The target is a helix-turn-helix transcriptional regulator from Bacillota.

Target sequence: MTIKKAISQRILQLCQENNITINKLSTISGITQSTLNDIVYGKSKNPTIKTIYYICFGLKIDMKDFFDSEFFQDITDND

Starting nanobody, numbered sequentially along the chain: EVQLLESGGGEVQPGGSLRLSCAASGFTLSDDIMSWYRQAPGKQREWVSTITSDGSTIYAESVKGRFTISRDNAKNTLYLQMSSLRAEDTAVYYCAKWDPNSDSDNVDDSYYWGQGTLVTVKP

All structures and effects described here are computational predictions of the binding interface, not measurements.

## Design 1: D103→Y

The mutation D103→Y, in the binder's CDR3, is predicted to stabilize the complex. Both residues hydrogen-bond to target N23 through their backbone, but tyrosine also lies against target Q33. The benefit may come from this added contact or from removing a charge at the interface. This design becomes the parent, the running best on which further mutations are made.

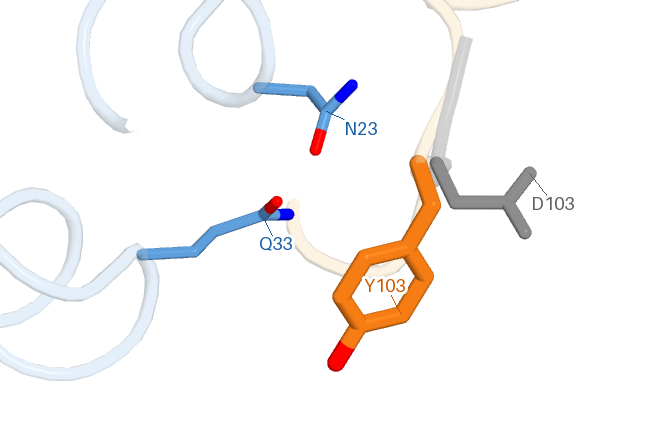
D103→Y beside target N23 and Q33, with the old side chain in gray, the new one in orange and target residues in blue. These views use one predicted model apiece and draw its polar contacts as dashes; the text goes by what most predictions agree on, which may be fewer bonds.

## Design 2: S104→H

S104→H, at the next CDR3 position, is expected to make little difference. The hydrogen bond to target T21 comes from the backbone, so histidine keeps it. Small gains and losses elsewhere may offset each other: binder W98 reaches target V40, for example, while binder Y103 leaves target Q33. The parent keeps serine.

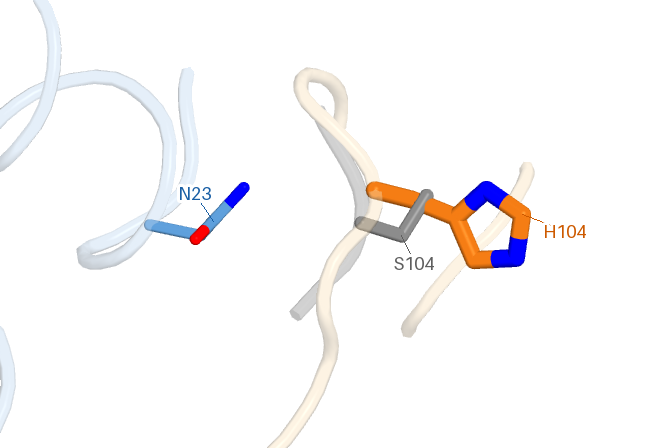
S104→H, shown with target N23.

## Design 3: D32→S

In CDR1, D32→S leaves predicted stability about where it was. Aspartate only grazes target Y41, and serine makes no consistent contact with the target, so there appears to be little to lose here. The mutation is not carried forward.

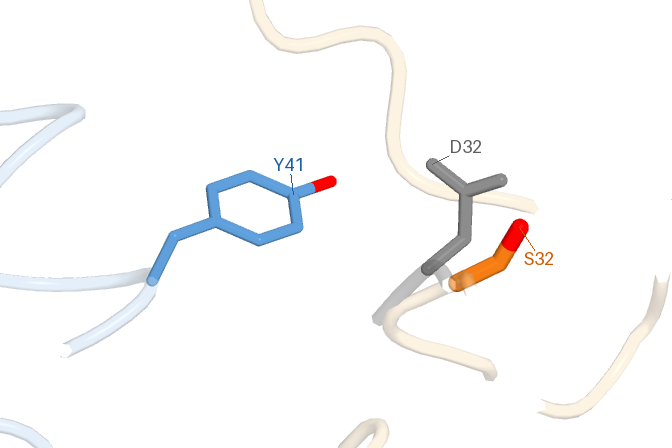
D32→S, shown with target Y41.

## Design 4: P100→K

P100→K in CDR3 is expected neither to help nor to hurt. Like proline, lysine hydrogen-bonds through its backbone to target Q33 and N37 and rests against target Y41. It also brings a positive charge near target K43, with no evident net cost. The proline ring seems dispensable for these contacts, but the parent is unchanged.

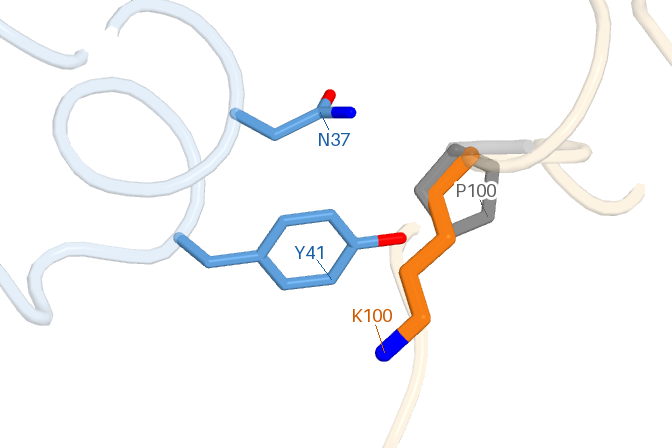
P100→K beside target N37 and Y41.

## Design 5: V107→N

The CDR3 mutation V107→N is predicted to destabilize the complex. Either side chain sits against target N19. Elsewhere, binder D105 loses its hydrogen bond to the backbone of target K24, and binder W47 gains contact with target Q13. One possible cost is that the polar amide gives up water without finding a hydrogen-bond partner on the target. Valine stays.

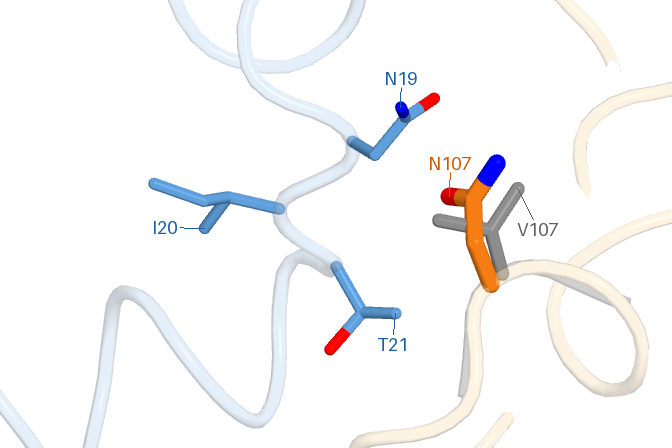
V107→N with target N19, I20 and T21.

## Design 6: S35→H

S35→H in CDR1 is expected to hurt. Serine belongs to a group of binder residues that hydrogen-bond to Q16, on a target helix. Histidine makes only faint contact with Q16, and binder W47 and T50 lose their bonds to it as well, although binder Y37 gains one. The larger ring probably disturbs a closely fitted polar network, and the parent retains serine.

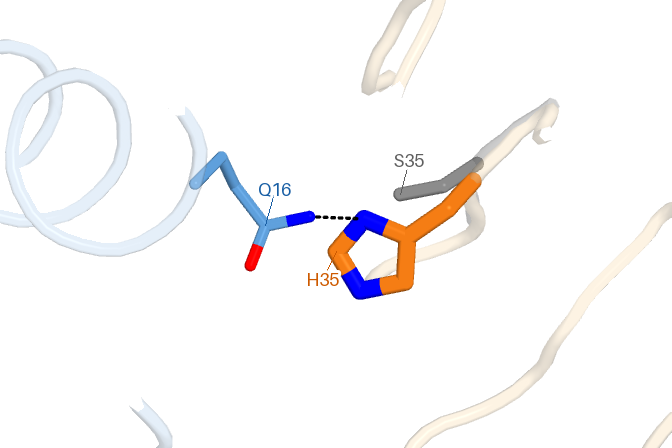
S35→H beside target Q16.

## Design 7: D105→Y

With D105→Y in CDR3, the complex is predicted to be about as stable as before. Aspartate hydrogen-bonds to target N23 and the backbone of target K24. Tyrosine instead lies along N23, K24 and T27 of the target and hydrogen-bonds to T27, while binder Y103 loses its backbone bond to N23. Broader packing may repay the lost bonds, but the mutation is not adopted.

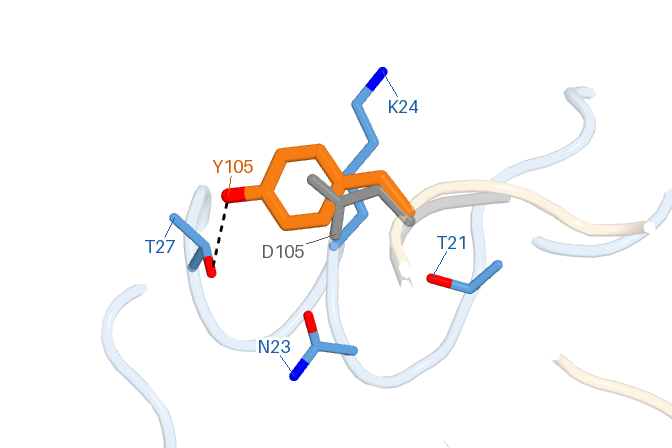
D105→Y among target T21, N23, K24 and T27.

## Design 8: W98→M

W98→M in CDR3 is predicted to stabilize the complex greatly. Tryptophan contacts a hydrophobic patch formed by target L12, I22 and Y41. Methionine touches only I22 and Y41, and binder Y103 loses its contact with target Q33, so the contacts alone do not explain the gain. A flexible nonpolar chain may fit this patch with less strain than a large, rigid ring system. This design is the new parent.

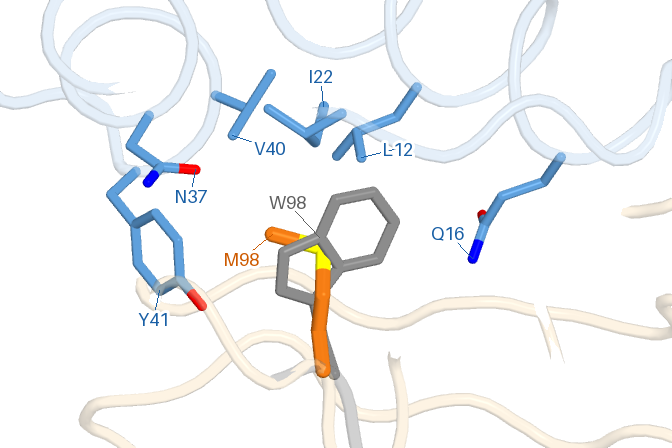
W98→M among target L12, Q16, I22, N37, V40 and Y41.

## Design 9: S56→G

In CDR2, S56→G is expected to help. Serine rests against target Q9, whereas glycine only brushes target K5 and Q9. Farther away, binder Y103 regains its contact with target Q33. Glycine allows backbone angles that other residues disfavor, so it may let the loop settle more comfortably. The mutation joins D103→Y/W98→M in the parent.

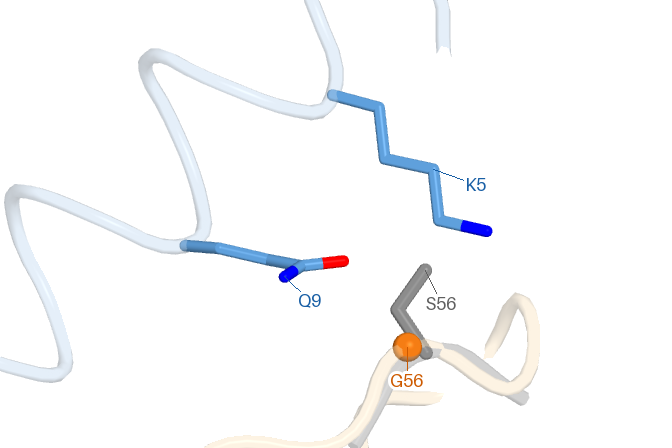
S56→G near target K5 and Q9.

## Design 10: I33→Y

I33→Y in CDR1 is predicted to destabilize the complex severely. Isoleucine fits against target L12, V40 and Y41. Tyrosine keeps L12 and Y41 but trades the nonpolar contact with V40 for a hydrogen bond to its backbone. Target Q16 also loses its contact with binder T50 and its hydrogen bond with binder Y111.

The ring is probably too long for this hydrophobic site, and a new salt bridge between binder D54 and target K5 does not compensate. Isoleucine stays.

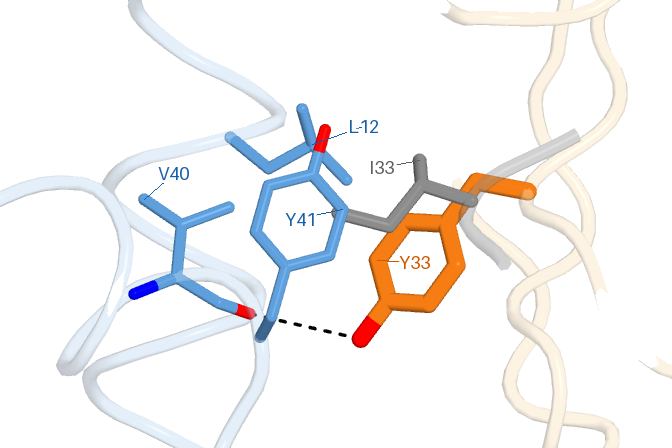
I33→Y beside target L12, V40 and Y41.

## Design 11: M98→W

Restoring tryptophan in CDR3 with M98→W is expected to hurt. In the current parent, methionine contacts target I22, while tryptophan reaches target L12 and Y41 as well. The result agrees with Design 8, now with glycine at binder position 56: touching more of the target need not mean fitting it better. The parent keeps methionine.

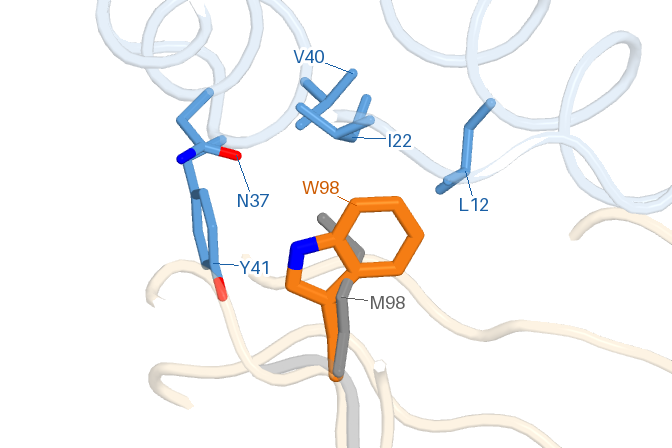
M98→W among target L12, I22, N37, V40 and Y41.

## Design 12: I58→Q

A large destabilization is predicted for I58→Q in CDR2. Isoleucine nestles among target Q9, L12, Q13 and F71. Glutamine keeps these neighbors and adds hydrogen bonds to the side chain and backbone of Q9, but the losses elsewhere include the bond from binder S35 to target Q16. Placing an amide against leucine and phenylalanine plausibly costs more than the new bonds return. The mutation is dropped.

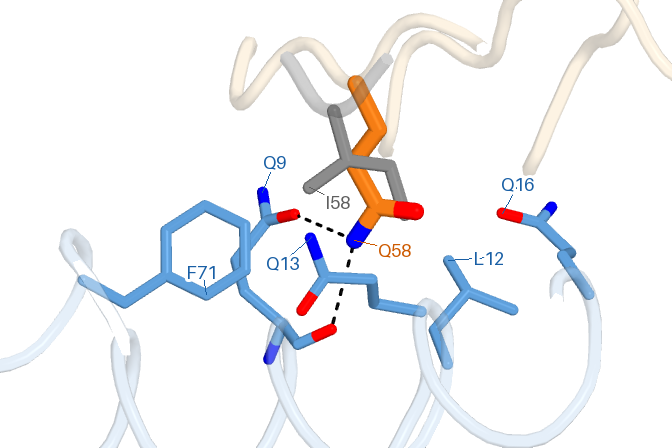
I58→Q among target Q9, L12, Q13, Q16 and F71.

## Design 13: D105→Q

D105→Q in CDR3 is expected to hurt. Glutamine stays against target K24 and hydrogen-bonds to target T27, but gives up aspartate's bonds to target N23 and the K24 backbone. Binder Y103 also loses its backbone bond to N23. Tyrosine makes a similar exchange in Design 7 without a predicted penalty, perhaps because its ring covers more surface. Aspartate remains.

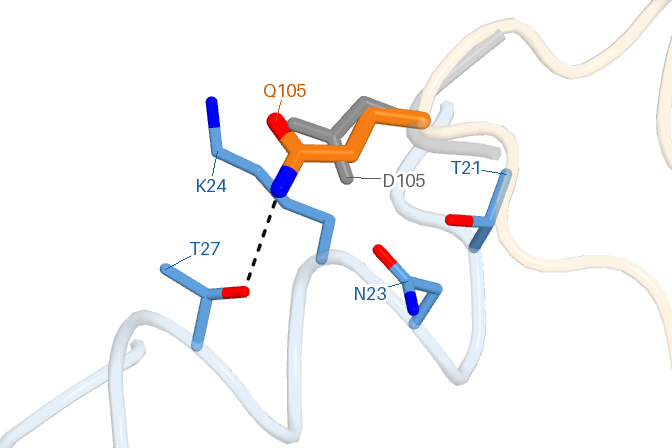
D105→Q among target T21, N23, K24 and T27.

## Design 14: Y103→P

Predicted stability is essentially unchanged by Y103→P in CDR3. Proline preserves the backbone hydrogen bond to target N23 but lacks tyrosine's contact with target Q33. This suggests that the gain in Design 1 owes more to removing aspartate than to adding an aromatic ring. Tyrosine stays in the parent.

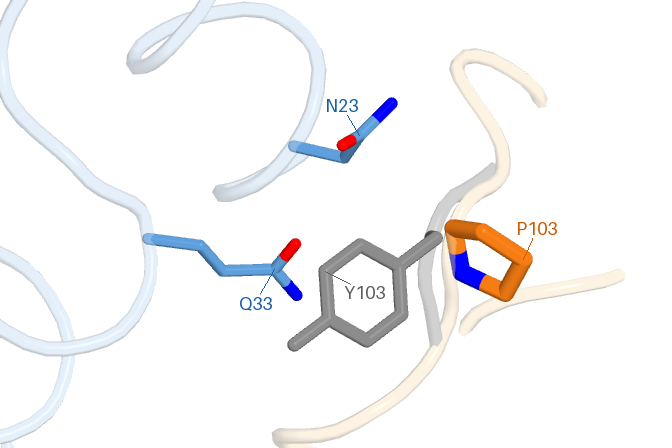
Y103→P beside target N23 and Q33.

## Design 15: T57→Y

T57→Y in CDR2 is expected to have no appreciable effect. Threonine and tyrosine both make only glancing contact with target Q9 and F71. Although the position adjoins binder I58, the added bulk apparently finds nothing to engage, and the parent is unchanged.

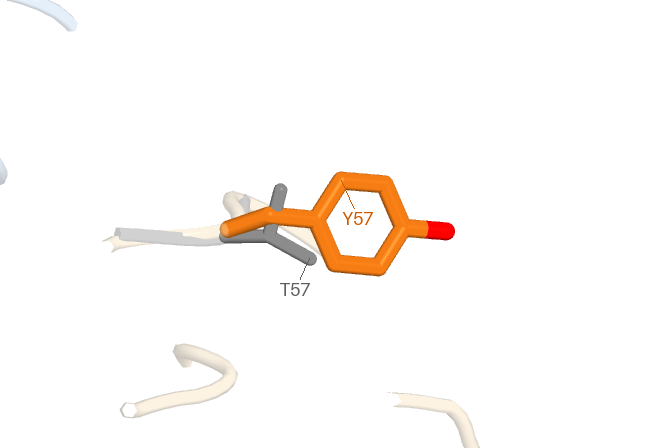
T57→Y, with no target residue close enough to be drawn.

## Design 16: G55→D

The CDR2 mutation G55→D is predicted neither to stabilize nor to destabilize the complex. Glycine has no lasting contact with the target, and aspartate only just reaches target K5. Their opposite charges form no salt bridge, which may be why nothing is gained. Glycine is retained.

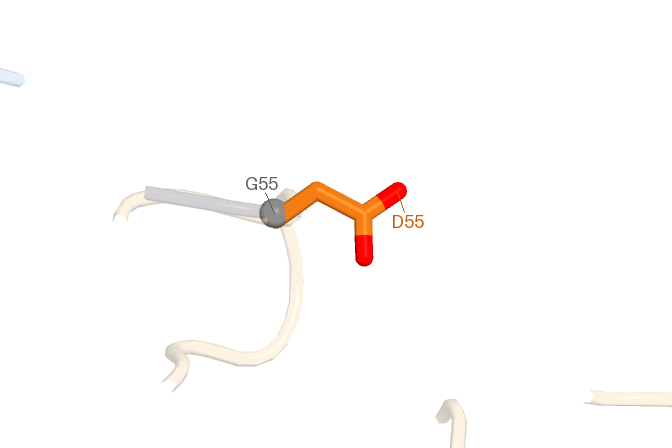
G55→D, with no target residue near enough to appear.

## Design 17: P100→F

P100→F in CDR3 is expected to hurt badly. Phenylalanine keeps the backbone bonds to target Q33 and N37 and the contact with target Y41, and it also presses against N37. Binder M98, however, loses touch with target I22. Since flexible lysine is tolerated here, the bulky ring is a likelier cause than the loss of proline. The parent keeps proline.

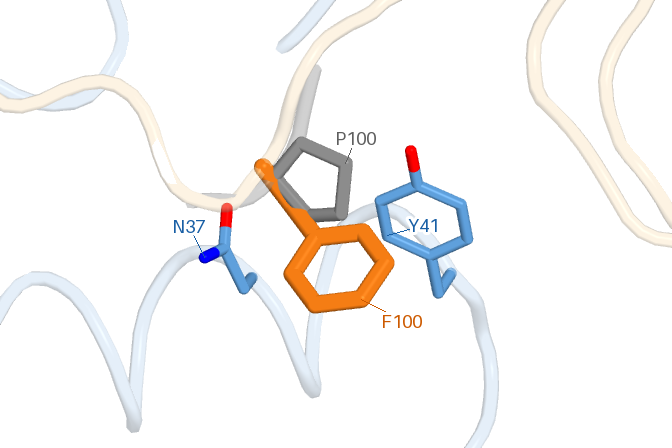
P100→F beside target N37 and Y41.

## Design 18: S104→L

In CDR3, S104→L is predicted to destabilize the complex. The backbone bond to target T21 survives, and binder D105 gains a salt bridge with target K24. Around target Q16, however, the hydrogen bond from binder W47 and the packing of binder T50 are lost, while binder Y37 forms a new bond. Histidine is tolerated at position 104, so this indirect rearrangement is a more plausible cause than size alone. Serine stays.

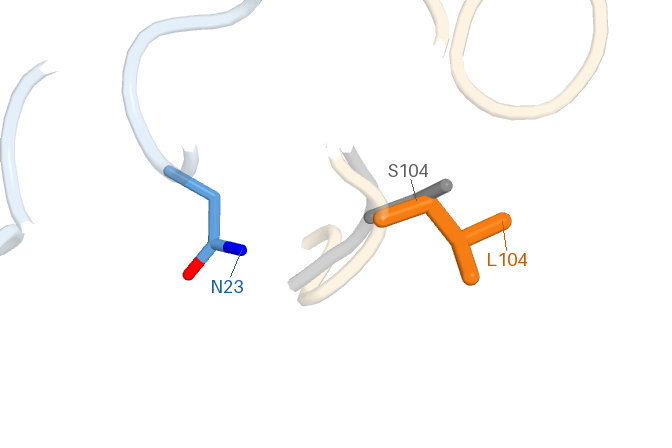
S104→L, shown with target N23.

## Design 19: D32→S

Made on the current parent, D32→S in CDR1 is again expected to be neutral. Both residues merely skim target Y41. Binder V107 gains contact with target T21 and binder M98 loses contact with target I22, which suggests that the same loss does not by itself explain Design 17. The mutation is not kept.

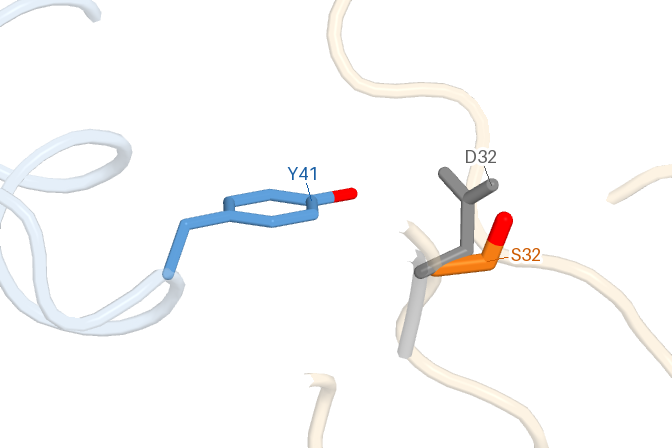
D32→S near target Y41.

## The resulting binder

The best design overall carries S56→G/W98→M/D103→Y and is predicted to form a much more stable complex than the starting nanobody, with a confidently modelled interface.

Final sequence: EVQLLESGGGEVQPGGSLRLSCAASGFTLSDDIMSWYRQAPGKQREWVSTITSDGGTIYAESVKGRFTISRDNAKNTLYLQMSSLRAEDTAVYYCAKMDPNSYSDNVDDSYYWGQGTLVTVKP

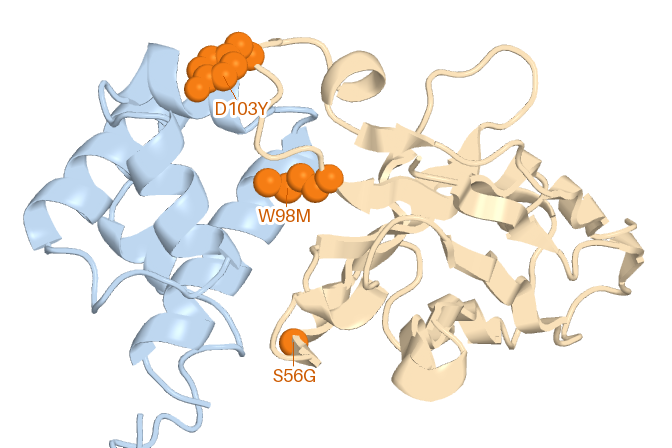
The whole final complex, with the target in pale blue, the binder in pale orange and the side chains that differ from the start as orange spheres.

The predictions favor nonpolar side chains of moderate size against the target's helices: binder I33 against target L12, V40 and Y41, binder I58 against target L12 and F71, and binder M98 against target I22. They also favor an intact hydrogen-bond network around target Q16, supplied by binder S35, W47, T50 and Y111, with a small polar residue at 35. Binder K64 adds a salt bridge to target E70, although no mutation tests its value.

CDR3 holds target T21, N23, Q33 and N37 largely through the backbone of binder positions 100 and 102 to 104, yet its side chains still matter. In the binder, the predictions favor tyrosine or proline at 103, aspartate or tyrosine at 105 and valine over asparagine at 107, along with glycine at 56 in CDR2. The mutations tried at peripheral positions 32, 55 and 57 offer no predicted gain.

The binder residues to avoid, on these predictions, are above all tyrosine at 33, glutamine at 58 and phenylalanine at 100, together with tryptophan at 98, histidine at 35, aspartate at 103, leucine at 104 and glutamine at 105. Several of these add contacts or hydrogen bonds and are still expected to hurt, so this target appears to reward side chains that match their site in size and polarity and leave the surrounding bonds undisturbed.